The target was the ribonuclease VapC from Planctomycetota, possibly just one domain of it: MSDVVVDSSVVAKWFAPEPNSVKARRLLKDVPAAGDRLVILDLAFAEVANAIWNKHRRKLMTRAEAEGSIANLLNSPLHAESAARLLKSAFEIAVKYDRAVYDAMFVALAHDLGIKGVTADEPLYNTTHADFPQIMLLRNWP

The starting binder was a nanobody, numbered sequentially along its chain: QVQLQESGGGLVQAGGSLRLSCAASGNPYAIYNMGWYRQAPGKEREFVAAILIFDIEAYADSVKGRFTISRDNAKNTVYLQMNSLKPEDTAVYYCASLRTGYWGQGTQVTVSS

The two are predicted to dock like this:
């Protein structure tokens, strides 16, 4: 197994109630167990934090639970990569597949590193997977 | 900066037990994602066990059911309990911070037959 790129959709599921967190937490376990790293874009931390904040404002998390989730995110074994060096290729992907640049940056990162990228975003997978076969849906993680 | 110090290695007969410790200093969050690795002479370093956020534990197949990783947040220390030791477990054992990439100096474990 190699390093694995994950996007914010996968990491956000760490904080979902069971059973929705099960696959994401299994991925978190399996990659370090193989001796490999979880790789993410630096800006995805803000995306996950915003998802946690939105759960709190919708009263789906208490303040204490949200603060604990932010602490777990900050202490997670994610290896952050800078988005800036991928911007040109991400823009090209965004134009070709009619996807937001931040979604396209995930695809661009997995392509640049030549490694598997795991997402929970089915529309993103469905539109890109034919040309980027390294992109995998989280639900298909063993 | 993070400093990691392993201890608890030694010589033990096959079937015996040892408990390794990894004390972390310099960063109160160093132990949240800690791994144990080992390297036998002439071999590449291999993954042994990790303890991650959410108290998730991961083990190499070769040690599952025999080794247990644990964390003591108050002592900023991670432990590796090694039971039913085999001669093939002989190696230098290293702890590592998985987020920061810092490594300890290693502790020798020797399992005699």
């Amino acid at each position: 197994m190699s390093d694995v790129v994950v996007d914010s959709s996968v990491v956000a599921k760490w904080f979902a109630p069971e059973p929705n967190s099960v696959k994401a937490r299994r991925l978190l376990k399996d990659v370090p167990a193989a001796g490999d790293r979880l790789v993410i874009l630096d800006l995805a931390f803000a995306e996950v934090a915003n998802a946690i904040w939105n759960k709190h404002r919708r009263k789906l998390m208490t303040r204490a639970e949200a603060e604990g989730s932010i602490a777990n995110l900050l202490n997670s074994p994610l290896h952050a990569e800078s988005a800036a060096r991928l911007l040109k290729s991400a823009f090209e992907i965004a134009v070709k597949y009619d996807r937001a640049v931040y979604d396209a940056m995930f695809v661009a990162l997995a392509h640049d590193l030549g490694i598997k990228g795991v997402t929970a975003d089915e529309p993103l997978y469905n539109t890109t997977h034919a040309d980027f076969p390294q992109i995998m849906l989280l639900r298909n993680w063993p | 900066q993070v400093q990691l110090q392993e201890s608890g290695g030694g010589l033990v007969q096959a079937g015996g037990s040892l408990r390794l410790s990894c004390a972390a200093s310099g960063n109160p969050y160093a132990i949240y994602n800690m791994g144990w690795y080992r390297q036998a002479p002439g071999k590449e370093r291999e993954f042994v066990a990790a303890i991650l956020i959410f108290d998730i534990e991961a083990y190499a197949d070769s040690v599952k059911g025999r080794f247990t990783i644990s964390r003591d947040n108050a002592k900023n220390t991670v432990y590796l309990q090694m039971n039913s030791l085999k001669p093939e477990d002989t190696a230098v054992y290293y702890c590592a911070s998985l987020r920061t990439g810092y490594w300890g100096q290693g502790t020798q474990v020797t399992v005699s037959s």

The site lay mostly on helices and loops. On the target, Trp14, Phe15 and Leu28 formed a hydrophobic patch beside Arg25 and Lys29, flanked by the stretches from Pro32 to Arg37 and from Asn72 to Leu78. The nanobody's CDR2 loop covered the patch, while CDR1 and CDR3 met the target around Asn75. None of these binders was made or tested, so every structure and outcome here is a prediction.

## Trial 1: positions 32 and 53

Changing tyrosine 32 to asparagine and isoleucine 53 to serine hurt predicted binding. In CDR1, Tyr32 had rested on the target's Asn75, but asparagine found no lasting partner. In CDR2, Ile53 had touched the target's Trp14, Leu28 and Asn75 through Pro77, whereas serine offered a hydrogen bond to Asn72. That was probably poor compensation for the lost packing.

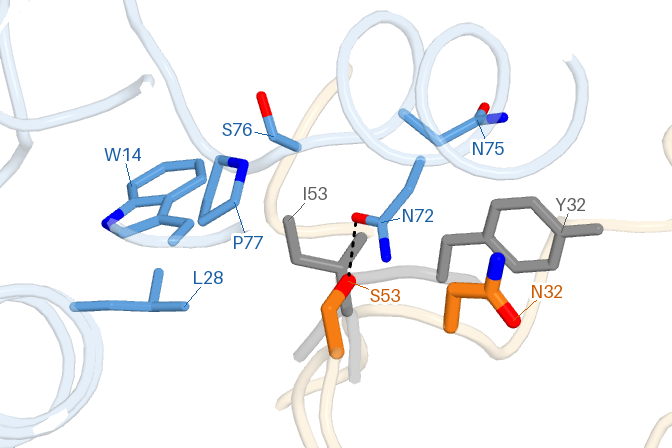
Isoleucine 53 to serine and tyrosine 32 to asparagine near the target's Trp14, Leu28 and Asn75, with old side chains gray, new ones orange and target residues blue. Only one of the repeated predictions is pictured each time, with dashes for its possible hydrogen bonds; a bond that most other predictions lack is treated as absent in the text.

## Trial 2: positions 53 and 56

Next came isoleucine 53 to valine and isoleucine 56 to valine, and this binder was predicted to bind far more weakly than the best design so far. Both isoleucines had touched the target's Leu28, and Ile56 also met Lys29. Each lost only one carbon, yet the binder could not be placed reliably, leaving no new contacts to explain the drop.

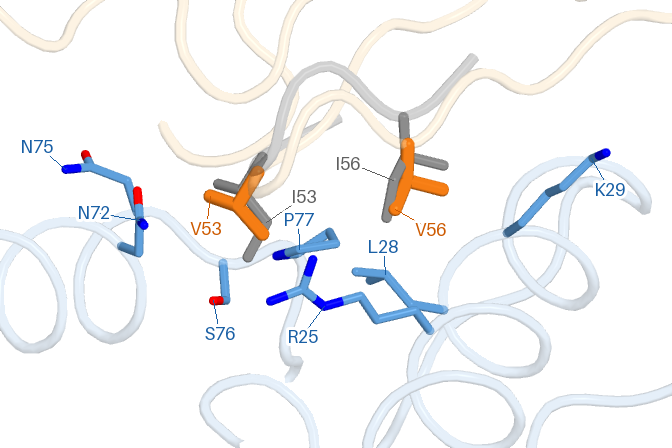
Isoleucines 53 and 56 to valine, with the target's Leu28, Lys29 and Asn75.

## Trial 3: positions 53 and 58

Bearing isoleucine 53 to glutamine and alanine 58 to tyrosine, the binder was expected to bind less strongly. Glutamine hydrogen-bonded to the backbone of the target's Asn72 but gave up Trp14, Asn75 and Pro77. Tyr58, in CDR2, reached beyond the target's Ala33 to Lys29 and Pro32. Again, a polar residue at 53 may have cost more than it offered.

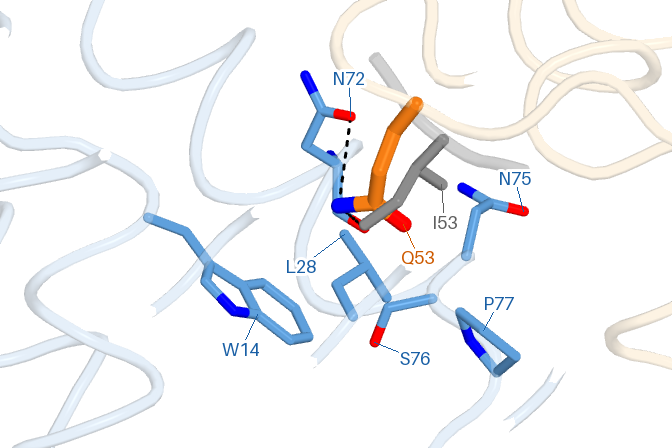
Isoleucine 53 to glutamine, with the target's Trp14, Leu28 and Asn72.

## Trial 4: positions 29 and 59

Under tyrosine 29 to leucine and tyrosine 59 to tryptophan, modelled binding was worse. In CDR1, Tyr29 had leaned on the target's Asn75, while leucine only grazed Leu74 and Asn75. In CDR2, Trp59 lost the tyrosine's faint touch on the target's Ala33. The binder's Leu52 also left Leu28 and Pro32, so the cost may have been indirect.

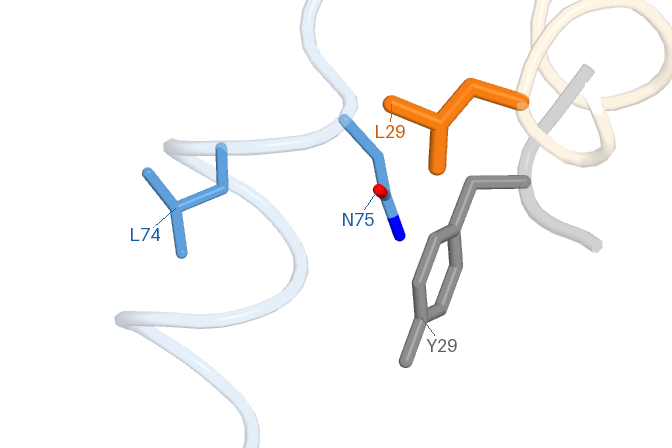
Tyrosine 29 to leucine, with the target's Leu74 and Asn75.

## Trial 5: positions 32 and 58

With tyrosine 32 to threonine and alanine 58 to methionine, predicted affinity decreased sharply. The original residues had touched the target's Asn75 and Ala33, respectively. No trustworthy arrangement of the new complex emerged, so the cause remained unclear.

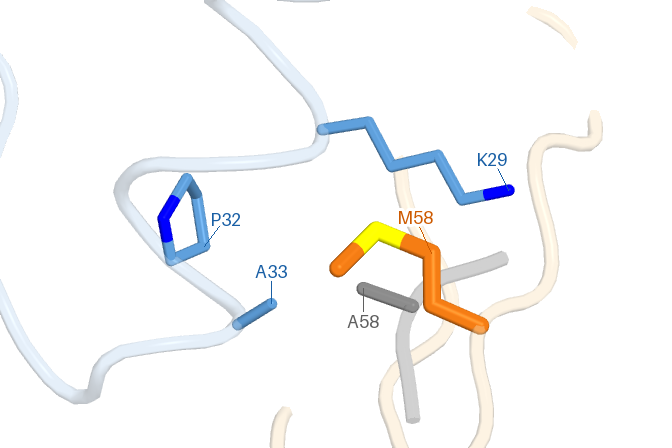
Alanine 58 to methionine, with the target's Lys29, Pro32 and Ala33.

## Trial 6: position 56

Changing isoleucine 56 to aspartate hurt predicted binding badly, and the binder's placement became uncertain. An acid near the target's Lys29 might seem attractive, but isoleucine had packed against that residue and Leu28. The position probably needed nonpolar bulk, and a charge is costly to strip of water.

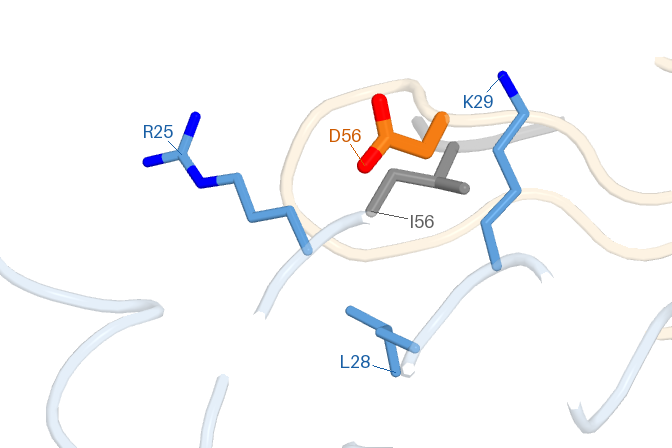
Isoleucine 56 to aspartate, with the target's Arg25, Leu28 and Lys29.

## Trial 7: positions 29 and 99

With tyrosine 29 to asparagine and arginine 99 to lysine, the binder was predicted to bind more strongly than the best design so far, and both mutations were kept. Asn29 only brushed the target's Asn75. In CDR3, Arg99 had hydrogen-bonded to the backbone of the target's Leu74; Lys99 kept that bond, added Ser76's backbone, and bonded to His79 through its own backbone. Lysine's compact charged tip plausibly suited those carbonyls, though neither mutation was tried alone.

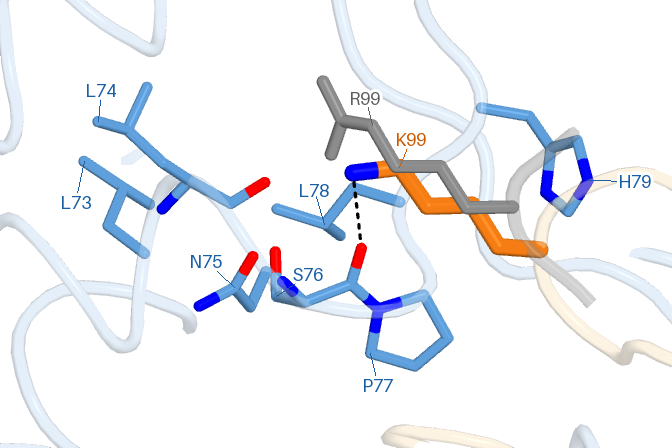
Arginine 99 to lysine, with the target's Leu74, Ser76 and His79.

## Trial 8: position 101

Bearing glycine 101 to tryptophan, the binder was expected to bind more strongly, and this became the best design so far. The CDR3 glycine had made no lasting contact, whereas tryptophan lay against the target's Pro32, Gly35 and Arg37. The binder's Leu98 also gained Pro32, although Lys99 lost its bond to His79. The broad ring probably helped by covering a proline and an arginine, both good partners for aromatics.

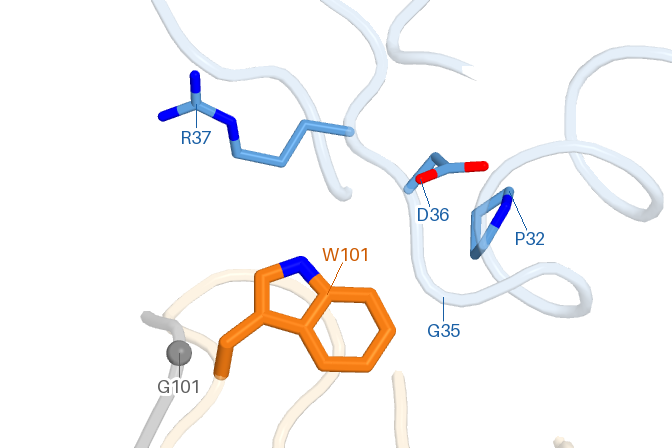
Glycine 101 to tryptophan, with the target's Pro32, Gly35 and Arg37.

## Trial 9: position 52

Under leucine 52 to phenylalanine, modelled binding was essentially unaffected, so leucine stayed. The ring kept the target's Lys29 and exchanged Leu28 for Pro32, while the binder's Ile53, Phe54 and Ile56 all lost Leu28. Gains and losses apparently balanced.

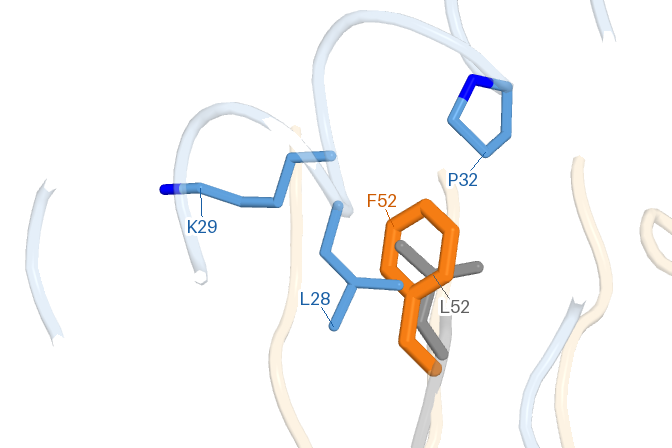
Leucine 52 to phenylalanine, with the target's Leu28, Lys29 and Pro32.

## Trial 10: positions 29 and 33

With asparagine 29 to serine and asparagine 33 to tyrosine, predicted affinity fell steeply. Ser29 gained a hydrogen bond to the target's Asn75. In CDR1, however, Asn33 had bonded to that residue's backbone and touched Pro77, and tyrosine merely rested against Asn75. Losing the backbone bond was a likely cause.

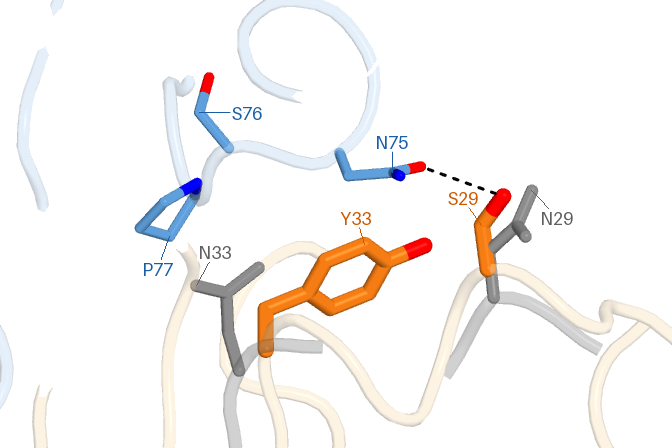
Asparagine 33 to tyrosine and asparagine 29 to serine, with the target's Asn75, Ser76 and Pro77.

## Trial 11: position 32

Changing tyrosine 32 to leucine was about neutral for predicted binding and was not kept. Leucine still packed against the target's Asn75, to which the binder's Asn29 now hydrogen-bonded. An aromatic ring seemed dispensable here.

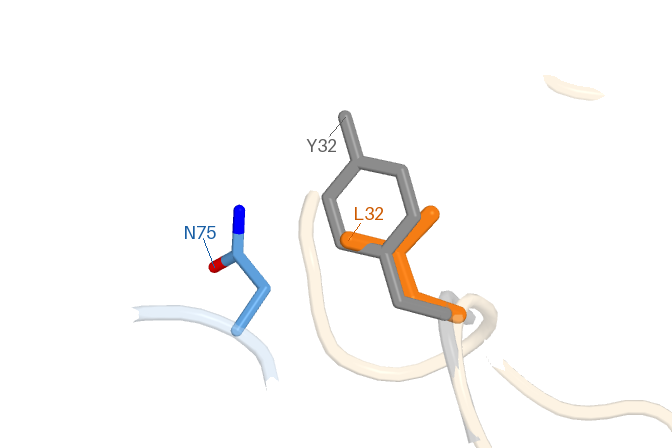
Tyrosine 32 to leucine, with the target's Asn75.

## Trial 12: positions 31 and 54

With isoleucine 31 to threonine and phenylalanine 54 to leucine, the binder was predicted to bind more strongly than the best design so far, and replaced it. Neither residue at CDR1 position 31 made steady contact. In CDR2, Leu54 kept the target's Trp14, Phe15 and Asn72, released Arg25 and Leu28, and gained a hydrogen bond from its backbone to Asn72. The smaller side chain may have let the loop settle closer there.

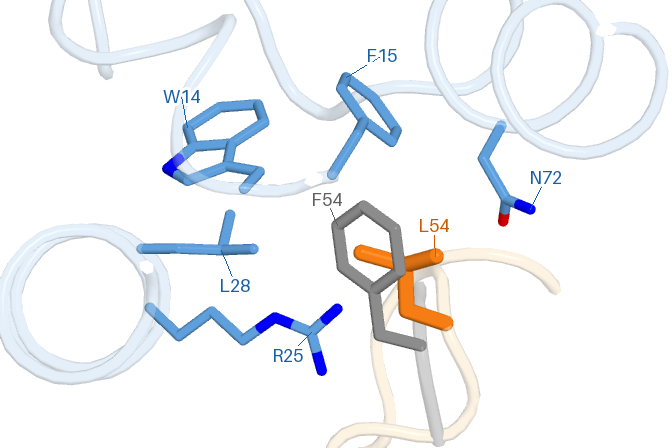
Phenylalanine 54 to leucine, with the target's Trp14, Phe15 and Asn72.

## Trial 13: positions 33 and 54

Bearing asparagine 33 to aspartate and leucine 54 to phenylalanine, the binder was expected to bind less strongly. Asp33 touched the target's Ser76 and Pro77 but lost the bond to Asn75's backbone, probably because aspartate cannot donate to a carbonyl. Phe54 regained the target's Arg25 and Leu28 but lost its bond to Asn72. Either loss could have mattered.

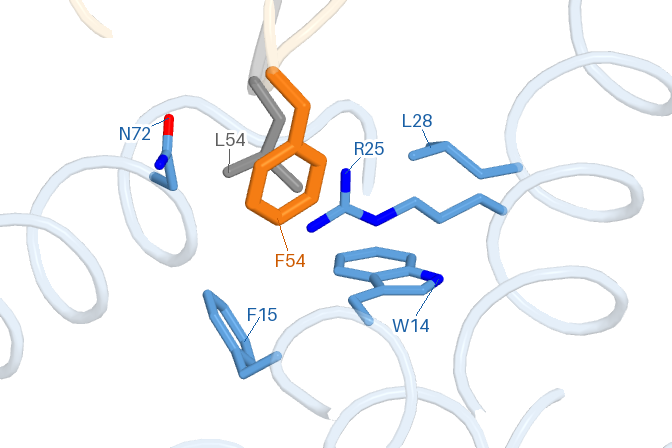
Leucine 54 to phenylalanine, with the target's Trp14, Arg25, Leu28 and Asn72.

## Trial 14: positions 32 and 54

Under tyrosine 32 to leucine and leucine 54 to phenylalanine, modelled binding was worse. Leu32 kept the target's Asn75, while Phe54 again traded the bond to Asn72 for wider packing. Since Leu32 had been neutral earlier, phenylalanine was the likelier cause, despite touching more of the target.

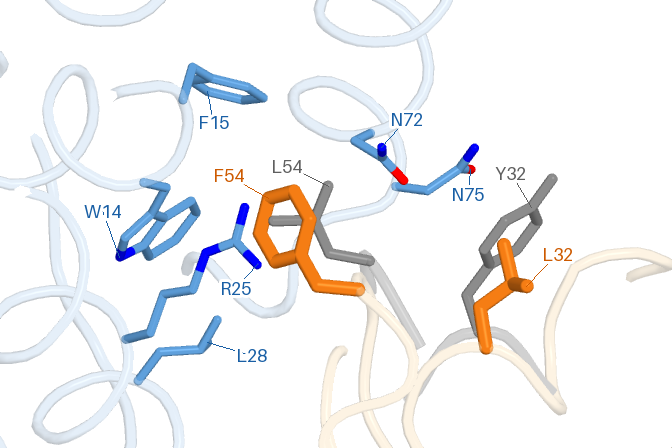
Leucine 54 to phenylalanine and tyrosine 32 to leucine, with the target's Trp14, Asn72 and Asn75.

## Trial 15: positions 52 and 101

With leucine 52 to tryptophan and tryptophan 101 to glycine, predicted affinity decreased greatly. Trp52 left the target's Leu28 and Lys29 for Pro32 and Pro77. Gly101 gave up Pro32, Gly35 and Arg37, and the binder's framework Tyr37 lost a hydrogen bond to Pro32's backbone. Removing Trp101 probably explained part of the drop, given its earlier benefit.

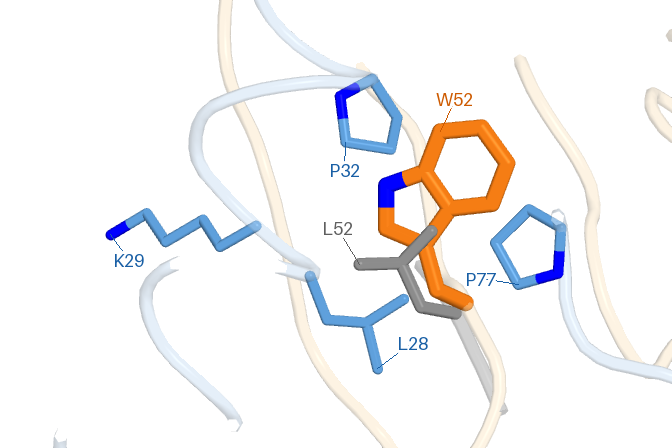
Leucine 52 to tryptophan, with the target's Leu28, Lys29, Pro32 and Pro77.

## Trial 16: positions 32 and 33

Changing tyrosine 32 to arginine and asparagine 33 to aspartate hurt predicted binding. Arg32 still lay against the target's Asn75, but Asp33 again lacked the bond to its backbone. That recurring loss suggested position 33 needed a hydrogen-bond donor that could reach it.

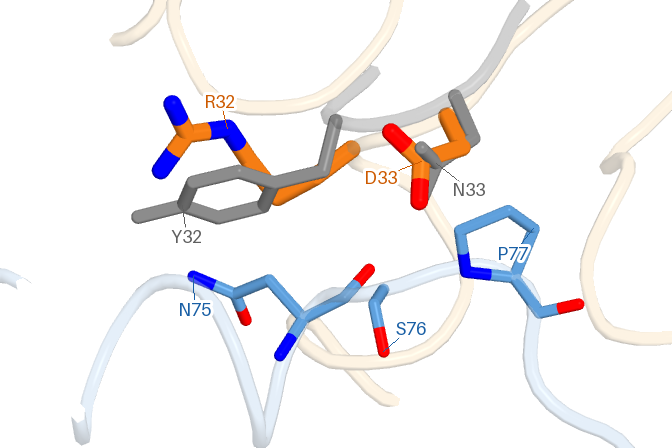
Asparagine 33 to aspartate and tyrosine 32 to arginine, with the target's Asn75, Ser76 and Pro77.

## Trial 17: positions 98 and 101

With leucine 98 to methionine and tryptophan 101 to asparagine, the binder was predicted to bind far more weakly than the best design so far. Met98 preserved the contact with the target's Pro32, but Asn101 held none of the tryptophan's partners, and the binder's Tyr37 again lost its hydrogen bond. The missing ring was the likelier explanation.

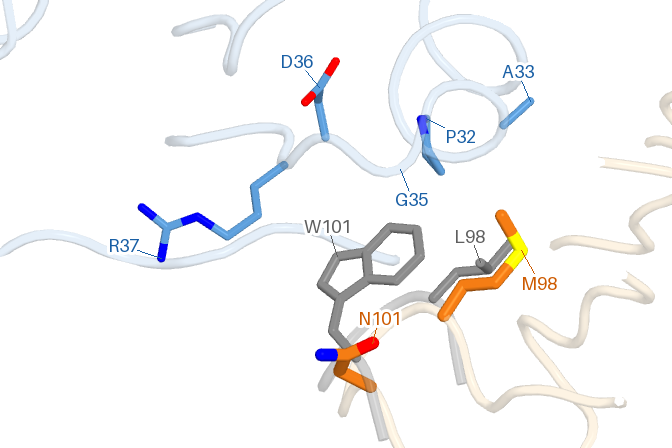
Tryptophan 101 to asparagine and leucine 98 to methionine, with the target's Pro32, Gly35 and Arg37.

## What the predictions favored

The best design overall came from trial 12 and carried Asn29, Thr31, Leu54, Lys99 and Trp101. Its interface was confidently modelled, and it was predicted to bind far better than the start.

Its sequence was: QVQLQESGGGLVQAGGSLRLSCAASGNPNATYNMGWYRQAPGKEREFVAAILILDIEAYADSVKGRFTISRDNAKNTVYLQMNSLKPEDTAVYYCASLKTWYWGQGTQVTVSS

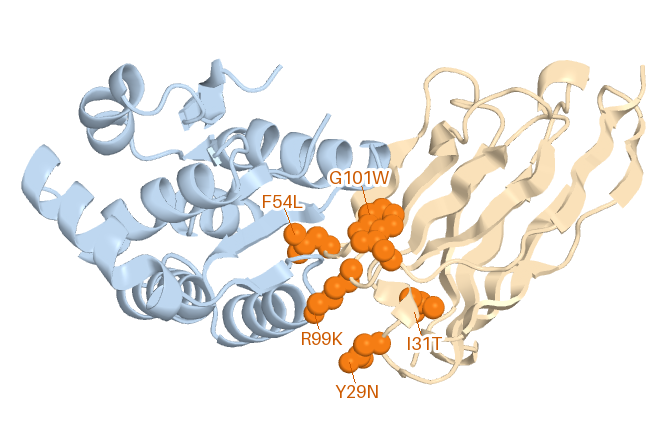
The final complex, with the target pale blue, the binder pale orange and side chains that differ from the start as orange spheres.

The predictions favored medium-sized hydrophobic residues across the target's Trp14, Phe15, Leu28 and Lys29: isoleucine at binder positions 53 and 56, leucine at 54, and leucine or phenylalanine at 52. Along the target's Leu74 to Ser76, they favored side chains that donate hydrogen bonds to the backbone, namely Asn33 and Lys99, with tyrosine or leucine at 32 alongside. Over the target's Pro32, Gly35 and Arg37, they favored the large ring of Trp101, the one gain shown by a lone mutation.

They argued against aspartate at binder position 56 and a small residue at 101. Less certainly, since these came in pairs, they disfavored smaller or polar residues at 53, larger ones at 58, phenylalanine at 54 and replacing Asn33.